Interviewer: The target is regulatory protein RecX from Flaviflexus, possibly a single domain of it: MKLTGEETPEELRKEARAIVMRQLAMMDRSRQQLIDAQTSRGVSEDLAMEMVDKFEKAGLVDDEKFAASLIRSRMAEKPISRRGLARDLDRKGISREIAEEALAEVSSDDERRAAFELARKKARSTEGLDYEVRRRRIYGALARRGFSPDQTMSAVRAVLDDNDDSSYYT

The starting minibinder is: DKAKEALELLAEYLSDQIKEANDVEDYFRLKSIYDKVERLIKREGDVDEDDEKEFEEVLEEFVKVIRERR

The two are predicted to dock like this:
């Protein structure tokens, strides 16, 4: 339903509620996602925030729970760094404070394993290619997932060390 | 209580959707859930394990019905 600007306050509240309810029926949403869903359809920002506050008070919106669930889902789906997860959380509208708290549960060991796993997968898919092409593609794949240059170099060396000793002069 | 607040939000939404229903099947699906939600809202006393289970079942049914609406 598209708002015309002639709605009563009660009609506006009914529409805002319906938008939020339909969004949550599809999947979990962040507070900001629910505000945006309403404003994109012409609900005022003030009403949109008020409506989401009601759902948050009722326990139907919980950004801390959302962040934890997103981290679990992304890590189960693909190798990814804490920086990559932070970008995903930011895109979903999660505050820096909530994101930092949720990311504290991701260890450095988890990151190193993720980097190695991705590098190993890329090494297999580029088997037979020139060494510098393989190295460049592995580096690119890890960079897209938010791994640092140091993490990336360590993973590349670990995956390719056994393949070419002559390339590693002390 | 968060459970009662959530139930009240569901009831408000369902009441609005029932008034707008043009399809008999849609009306009865919404009405069935609405009646369950109203029973849970009218319940007195503290929430026990059976009440929590019933609430979760109603919430799952609600989500299913809303997803199936066009």
């Amino acid at each position: 339903m598209k708002l015309t600007g002639e709605e009563t306050p009660e009609e506006l509240r009914k529409e805002a509620r319906a938008i939020v309810m339909r969004q949550l029926a599809m999947m979990d949403r962040s507070r900001q996602q629910l505000i945006d869903a309403q404003t994109s359809r012409g609900v005022s920002e003030d009403l949109a925030m008020e409506m989401v506050d009601k759902f948050e008070k009722a326990g139907l919106v919980d950004d801390e729970k959302f962040a934890a669930s997103l981290i679990r889902s992304r890590m189960a789906e693909k190798p990814i760094s804490r920086r990559g997860l932070a970008r995903d959380l930011d895109r979903k509208g999660i505050s820096r404070e909530i994101a930092e708290e949720a990311l504290a549960e991701v260890s450095s060991d988890d990151e190193r394993r993720a980097a190695f796993e991705l590098a190993r997968k890329k090494a297999r898919s580029t088997e037979g290619l020139d060494y510098e092409v393989r190295r460049r593609r592995i580096y690119g794949a890890l960079a897209r997932r938010g791994f640092s240059p140091d993490q990336t170099m360590s993973a590349v060396r670990a995956v390719l060390d056994d393949n070419d000793d002559s390339s590693y002069y002390t | 209580d968060k459970a009662k607040e959530a139930l009240e939000l569901l009831a408000e939404y369902l009441s609005d959707q029932i008034k707008e229903a043009n399809d008999v099947e849609d009306y009865f699906r919404l009405k069935s859930i609405y009646d369950k939600v109203e029973r849970l809202i009218k319940r007195e006393g503290d929430v026990d394990e059976d009440d929590e289970k019933e609430f979760e079942e109603v919430l799952e049914e609600f989500v299913k019905v809303i997803r199936e609406r066009r």

Designer: All structures and outcomes here are model predictions, and experiments might show different effects on binding.

Interviewer: What happens with E5I/A6V in the binder's first helix?

Designer: E5 lies against target K57 and A58, and A6 against target L60. The mutant scores below the starting design and has no reliable pose. Both new side chains branch close to the backbone, which may suit this helix poorly, but their effects can't be separated.

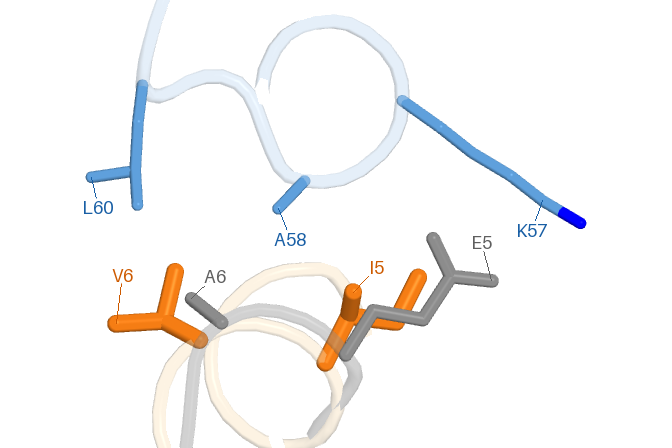
E5I/A6V beside target K57, A58 and L60, with old side chains gray, new ones orange and target residues blue. Only one of the repeated predictions is pictured each time, with dashes for its possible hydrogen bonds; a bond that most other predictions lack is treated as absent in the text.

Interviewer: And K2E/E12R?

Designer: Binder K2 touches target A58, while E12 forms a salt bridge with target R17. This pair falls far below the parent sequence, and its placement becomes uncertain. Arginine at 12 would face another arginine, so repulsion is a plausible contributor.

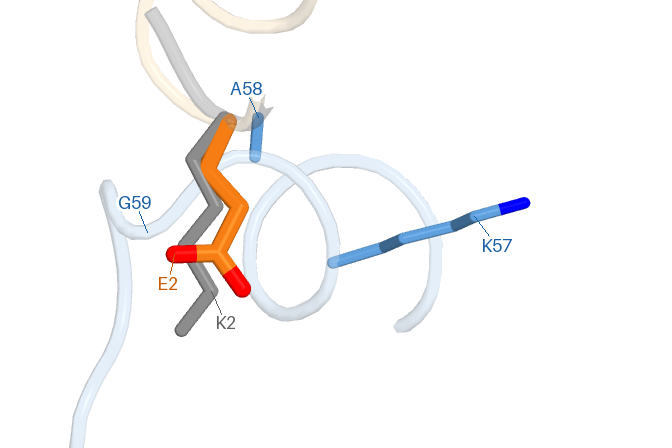
K2E laid onto the parent's pose, near target K57, A58 and G59.

Interviewer: How about two tyrosines, E5Y/D16Y?

Designer: E5 rests on target K57 and A58, and D16 pairs with the positive charges of target K14 and R17. The mutant scores far below the parent, with no dependable binding mode. Tyrosine is bulky and uncharged, so it probably can't stand in for aspartate between those basic residues.

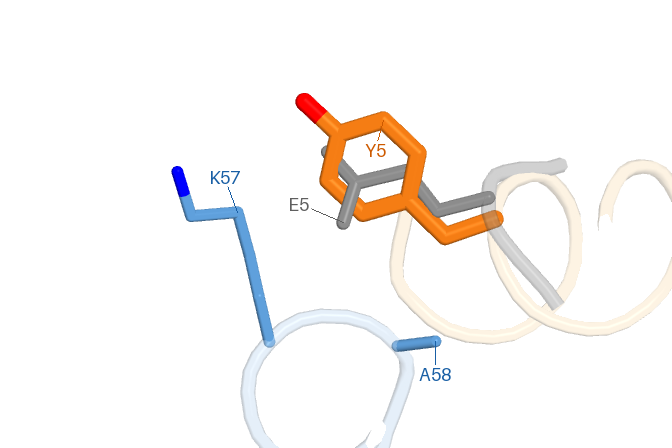
E5Y next to target K57 and A58.

Interviewer: What does L10Y/Q17E do?

Designer: Binder L10 touches target M21, and Q17 has no consistent partner. The pair scores above the parent sequence and replaces it. Y10 keeps M21 and also reaches target L60, while E17 makes no lasting contact in this model and D16 loses its bridge to target K14. The ring's wider hydrophobic coverage may explain the gain, though the added negative charge could matter too.

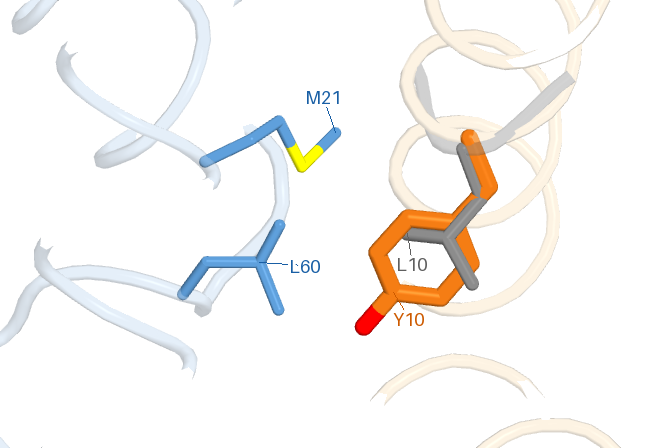
L10Y with target M21 and L60.

Interviewer: From that parent, what about E5Q/D16K?

Designer: Here binder E5 has a salt bridge to target K57, and D16 bridges to target R17 while touching K14. The result is far below the parent, without a trustworthy pose. Both bridges become impossible, and lysine at 16 would probably be repelled by the two basic neighbors.

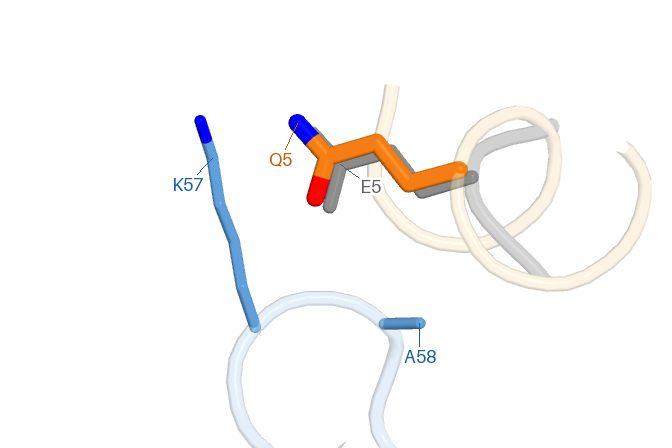
E5Q laid onto the parent's pose, beside target K57 and A58.

Interviewer: And E5K/K36R?

Designer: E5 has that bridge to target K57 and touches A58, whereas K36, in the binder's second helix, has no regular target contact. This mutant scores above the parent, and both changes carry forward. K5 touches only A58, and R36 still has no partner. The contacts at these positions don't explain the gain, but the K57 bridge appears dispensable.

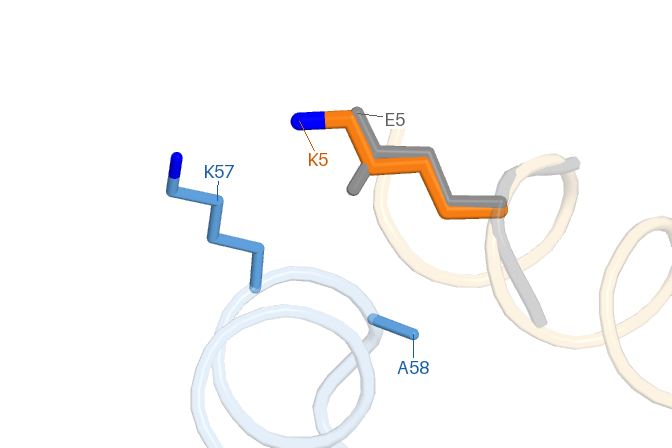
E5K near target K57 and A58.

Interviewer: What comes of L9F/E17Q/E20R/R70K?

Designer: Binder L9 sits against target F55. In the current parent, E17 bridges to target R22 and E20 to target K14, while R70 grazes target M26. The mutant lands far below the parent and can't be placed with confidence. Losing both acids is a likely cost, and phenylalanine might crowd F55, but no single change can be blamed.

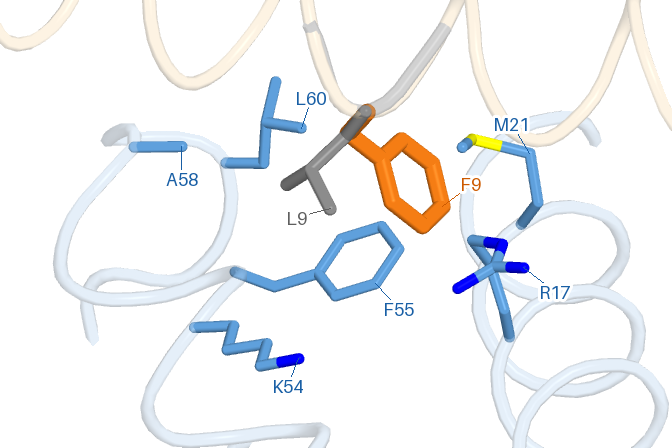
L9F laid onto the parent's pose, among target residues including M21, F55 and L60.

Interviewer: E17D/R67K keeps both charges. How does it fare?

Designer: E17 pairs with target R22, and R67, in the binder's third helix, hydrogen-bonds to the backbone of target A25. The pair scores far below the parent, again with an uncertain pose. Geometry may matter as much as charge: aspartate has less reach than glutamate, and lysine lacks arginine's broad, flat hydrogen-bonding group.

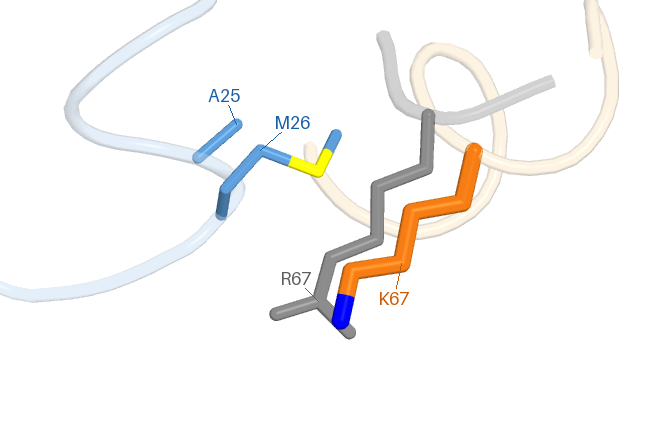
R67K laid onto the parent's pose, by target A25 and M26.

Interviewer: What about Y10I/E12D?

Designer: Binder Y10 spans target M21 and L60, and E12 bridges to target R17. Together the changes score below the parent. I10 keeps only M21, D12 touches R17 without the bridge, and binder R69 comes near the like charge of target R22. Both replacements seem too short to do everything their predecessors do.

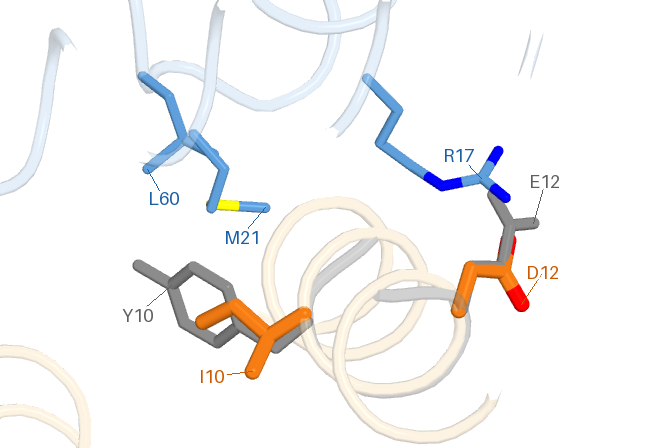
Y10I/E12D with target R17, M21 and L60.

Interviewer: And Y10F/D16E?

Designer: Y10 covers target M21 and L60, while D16 touches target K14 and bridges to R17. The mutant comes out far below the parent. F10 retains both hydrophobic contacts and E16 still touches K14, but the bridge from 16 to R17 disappears, as does the one from binder E17 to target R22. That points toward disturbed charge pairing, although the missing tyrosine hydroxyl may contribute.

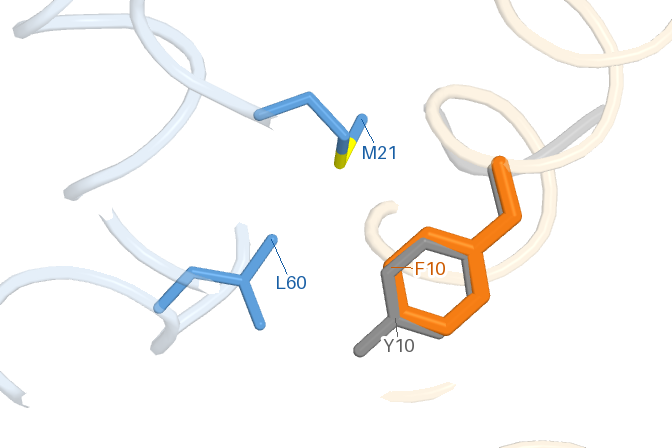
Y10F against target M21 and L60.

Interviewer: In the third helix, what does F62M/R67Y do?

Designer: Binder F62 leans on target M21, and R67 bonds to the backbone of target A25. This scores far below the parent. M62 has no stable contact, Y10's neighbor on the target, M21, picks up binder I66, and Y67 only brushes A25. Binder K5 gains target K57, but E17 loses target R22, which R70 now approaches with a like charge. Removing both anchors probably lets the binder shift.

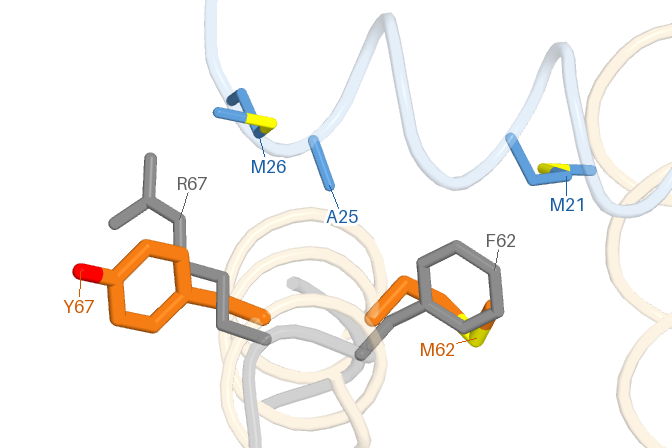
F62M/R67Y near target M21, A25 and M26.

Interviewer: And F62M as part of D16S/F62M?

Designer: The parent uses D16 against target K14 and R17, and F62 against target M21. The outcome is far below the parent. S16 touches only K14, and M62 again loses M21, which binder I66 contacts instead. Y10 also lets go of target L60, and E17 of target R22. Serine can't make a salt bridge, and flexible methionine seems a poor substitute for the ring.

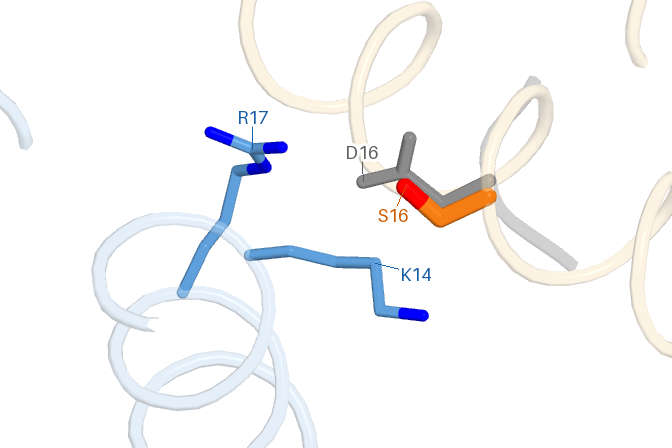
D16S beside target K14 and R17.

Interviewer: How does K2M/E12D compare?

Designer: Binder K2 contacts target A58, and E12 has its bridge to target R17. The mutant ranks below the parent. M2 preserves the A58 contact, while D12 once more touches R17 without bridging. Since both E12D mutants lose that bridge, glutamate's extra length probably matters.

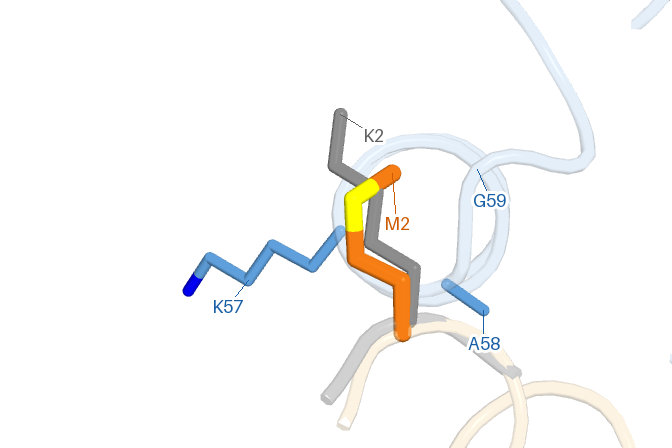
K2M alongside target K57, A58 and G59.

Interviewer: What happens with K2M/Y13W/E17I/D51S?

Designer: K2 touches target A58, Y13 lies over target A18 and M21, and E17 pairs with target R22. D51, in the third helix, has no persistent target contact. This combination scores far below the parent and yields no convincing pose. Isoleucine can't pair with R22 and tryptophan may be too large at 13, though neither is tested alone.

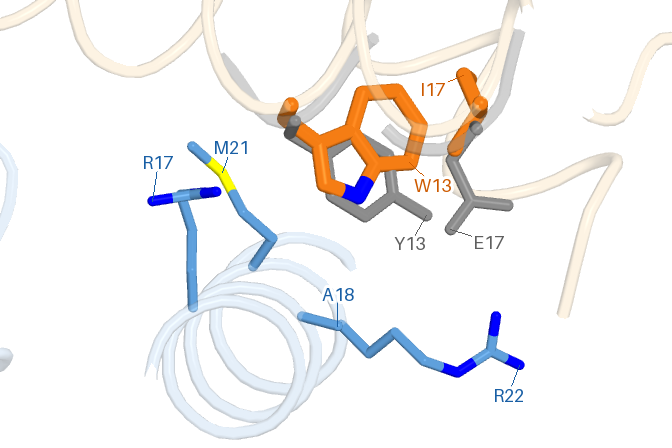
Y13W/E17I with target R17, A18, M21 and R22.

Interviewer: And D16Q/E17K?

Designer: These neighboring binder acids bridge to target R17 and R22, respectively. The mutant drops far below the parent, and its pose is unreliable. Neutralizing one acid and reversing the other likely spoils the match to this positively charged target helix.

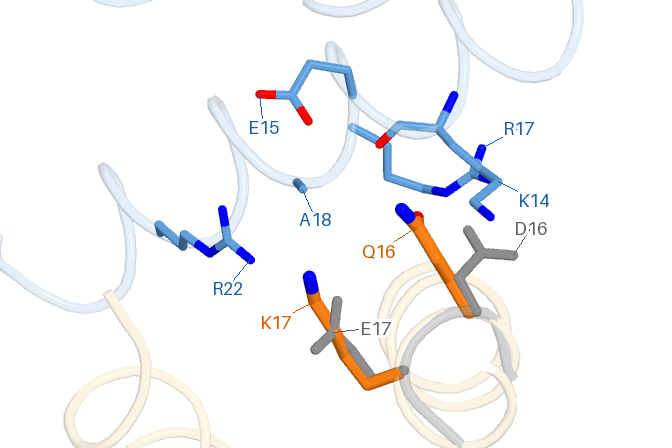
D16Q/E17K laid onto the parent's pose, near target residues including K14, R17 and R22.

Interviewer: K2R/K5L/R69S/R70Q alters both ends of the binder. What is the result?

Designer: K2 and K5 both touch target A58, R69 has no steady partner, and R70 skims target M26. The mutant scores above the parent sequence and takes its place. R2 adds target G59, L5 adds target K57, and Q70 settles against target R22, while S69 makes no lasting contact. Leucine may suit the hydrocarbon part of K57, and shedding positive charge may ease repulsion from the target, but the four changes share the credit.

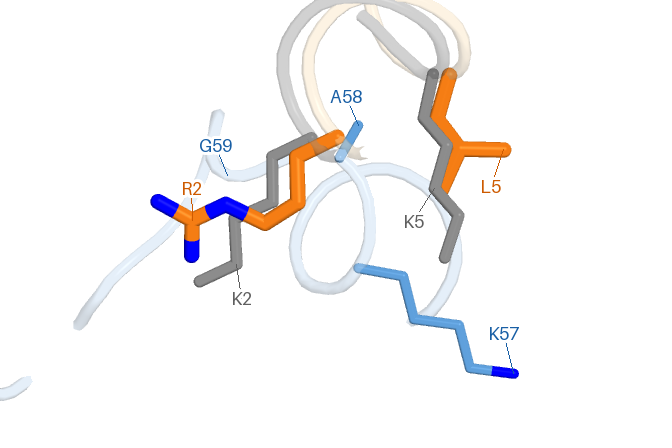
K2R/K5L against target K57, A58 and G59.

Interviewer: Starting there, what about L5N/E20K?

Designer: Binder L5 covers target K57 and A58, and E20 bridges to target K14. This pair scores below the parent. N5 keeps only A58, and K20 sits near the like charge of target R22. Binder D16 regains a bridge to K14, but binder K19 now lies close to that lysine too. Reduced packing and added repulsion are both plausible causes.

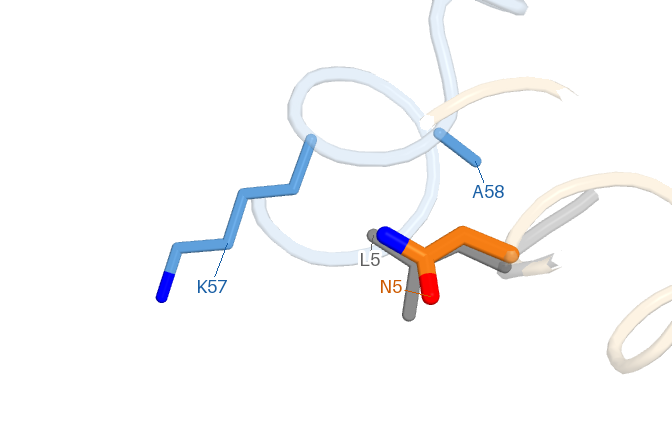
L5N by target K57 and A58.

Interviewer: And R2M/F28L?

Designer: R2 touches target A58 and G59, while F28, in the binder's second helix, has no consistent target contact. The mutant scores about level with the parent, which stays in place. M2 keeps A58 but loses G59, and L28 has no partner either. The G59 contact therefore seems to be worth little.

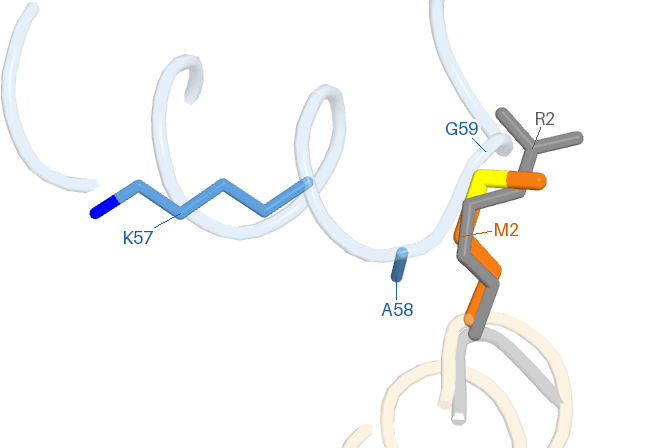
R2M near target K57, A58 and G59.

Interviewer: What does R2W/L5V/Y10L/V63Y do?

Designer: R2 and L5 cover target K57 through G59 between them, Y10 spans target M21 and L60, and V63 rests on target A25. The mutant scores below the parent. W2 only grazes K57 and A58, V5 keeps just A58, and L10 barely reaches M21 and L60. Y63 adds target L24 and binder L59 gains target L60, but these apparently don't offset looser packing along the first helix.

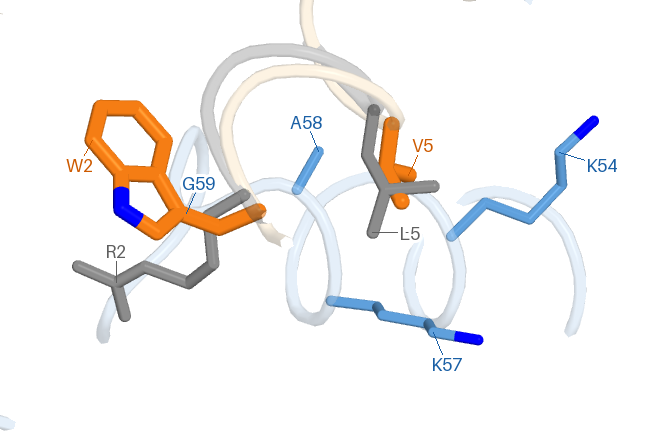
R2W/L5V with target K54, K57, A58 and G59.

Interviewer: Which design is best overall?

Designer: The one carrying K2R/E5L/L10Y/Q17E/K36R/R69S/R70Q, which scores far above the start and has a confidently predicted interface: DRAKLALELYAEYLSDEIKEANDVEDYFRLKSIYDRVERLIKREGDVDEDDEKEFEEVLEEFVKVIRESQ

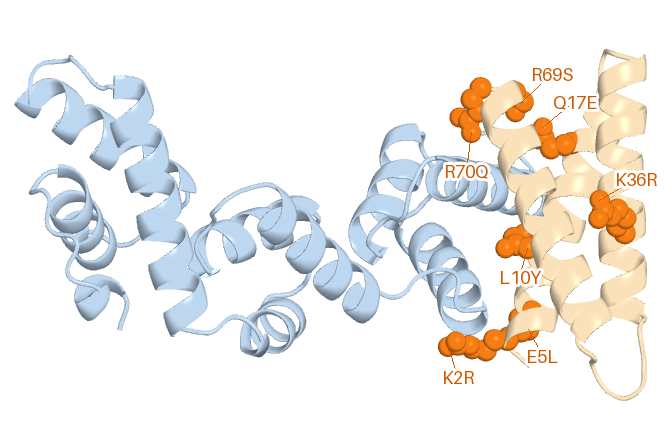
The final complex, with the target pale blue, the binder pale orange and side chains that differ from the start as orange spheres.

Interviewer: So what does this target want from a binder?

Designer: The predictions favor a hydrophobic center bordered by acids, bearing in mind that the changes always come in groups. In the center, binder Y10, Y13 and F62 put aromatic rings on target M21, with Y10 also reaching L60. Binder A6 and L9 meet target L60 and F55. At the edge, leucine at 5 covers target K57 and A58, while position 2 accepts arginine or methionine.

The acids answer the target's basic helix: binder E12 and D16 pair with R17, E17 with R22, and E20 with K14. In the third helix, V63 and I66 sit on target A25, R67 bonds to its backbone, and I66 and neutral Q70 lie against target R22.

The predictions argue against positive or neutral replacements for those acids, and even against swapping aspartate and glutamate at 12, 16 or 17, where length appears to count. Mutants that give up Y10, F62 or R67 also score lower, so those side chains are best kept.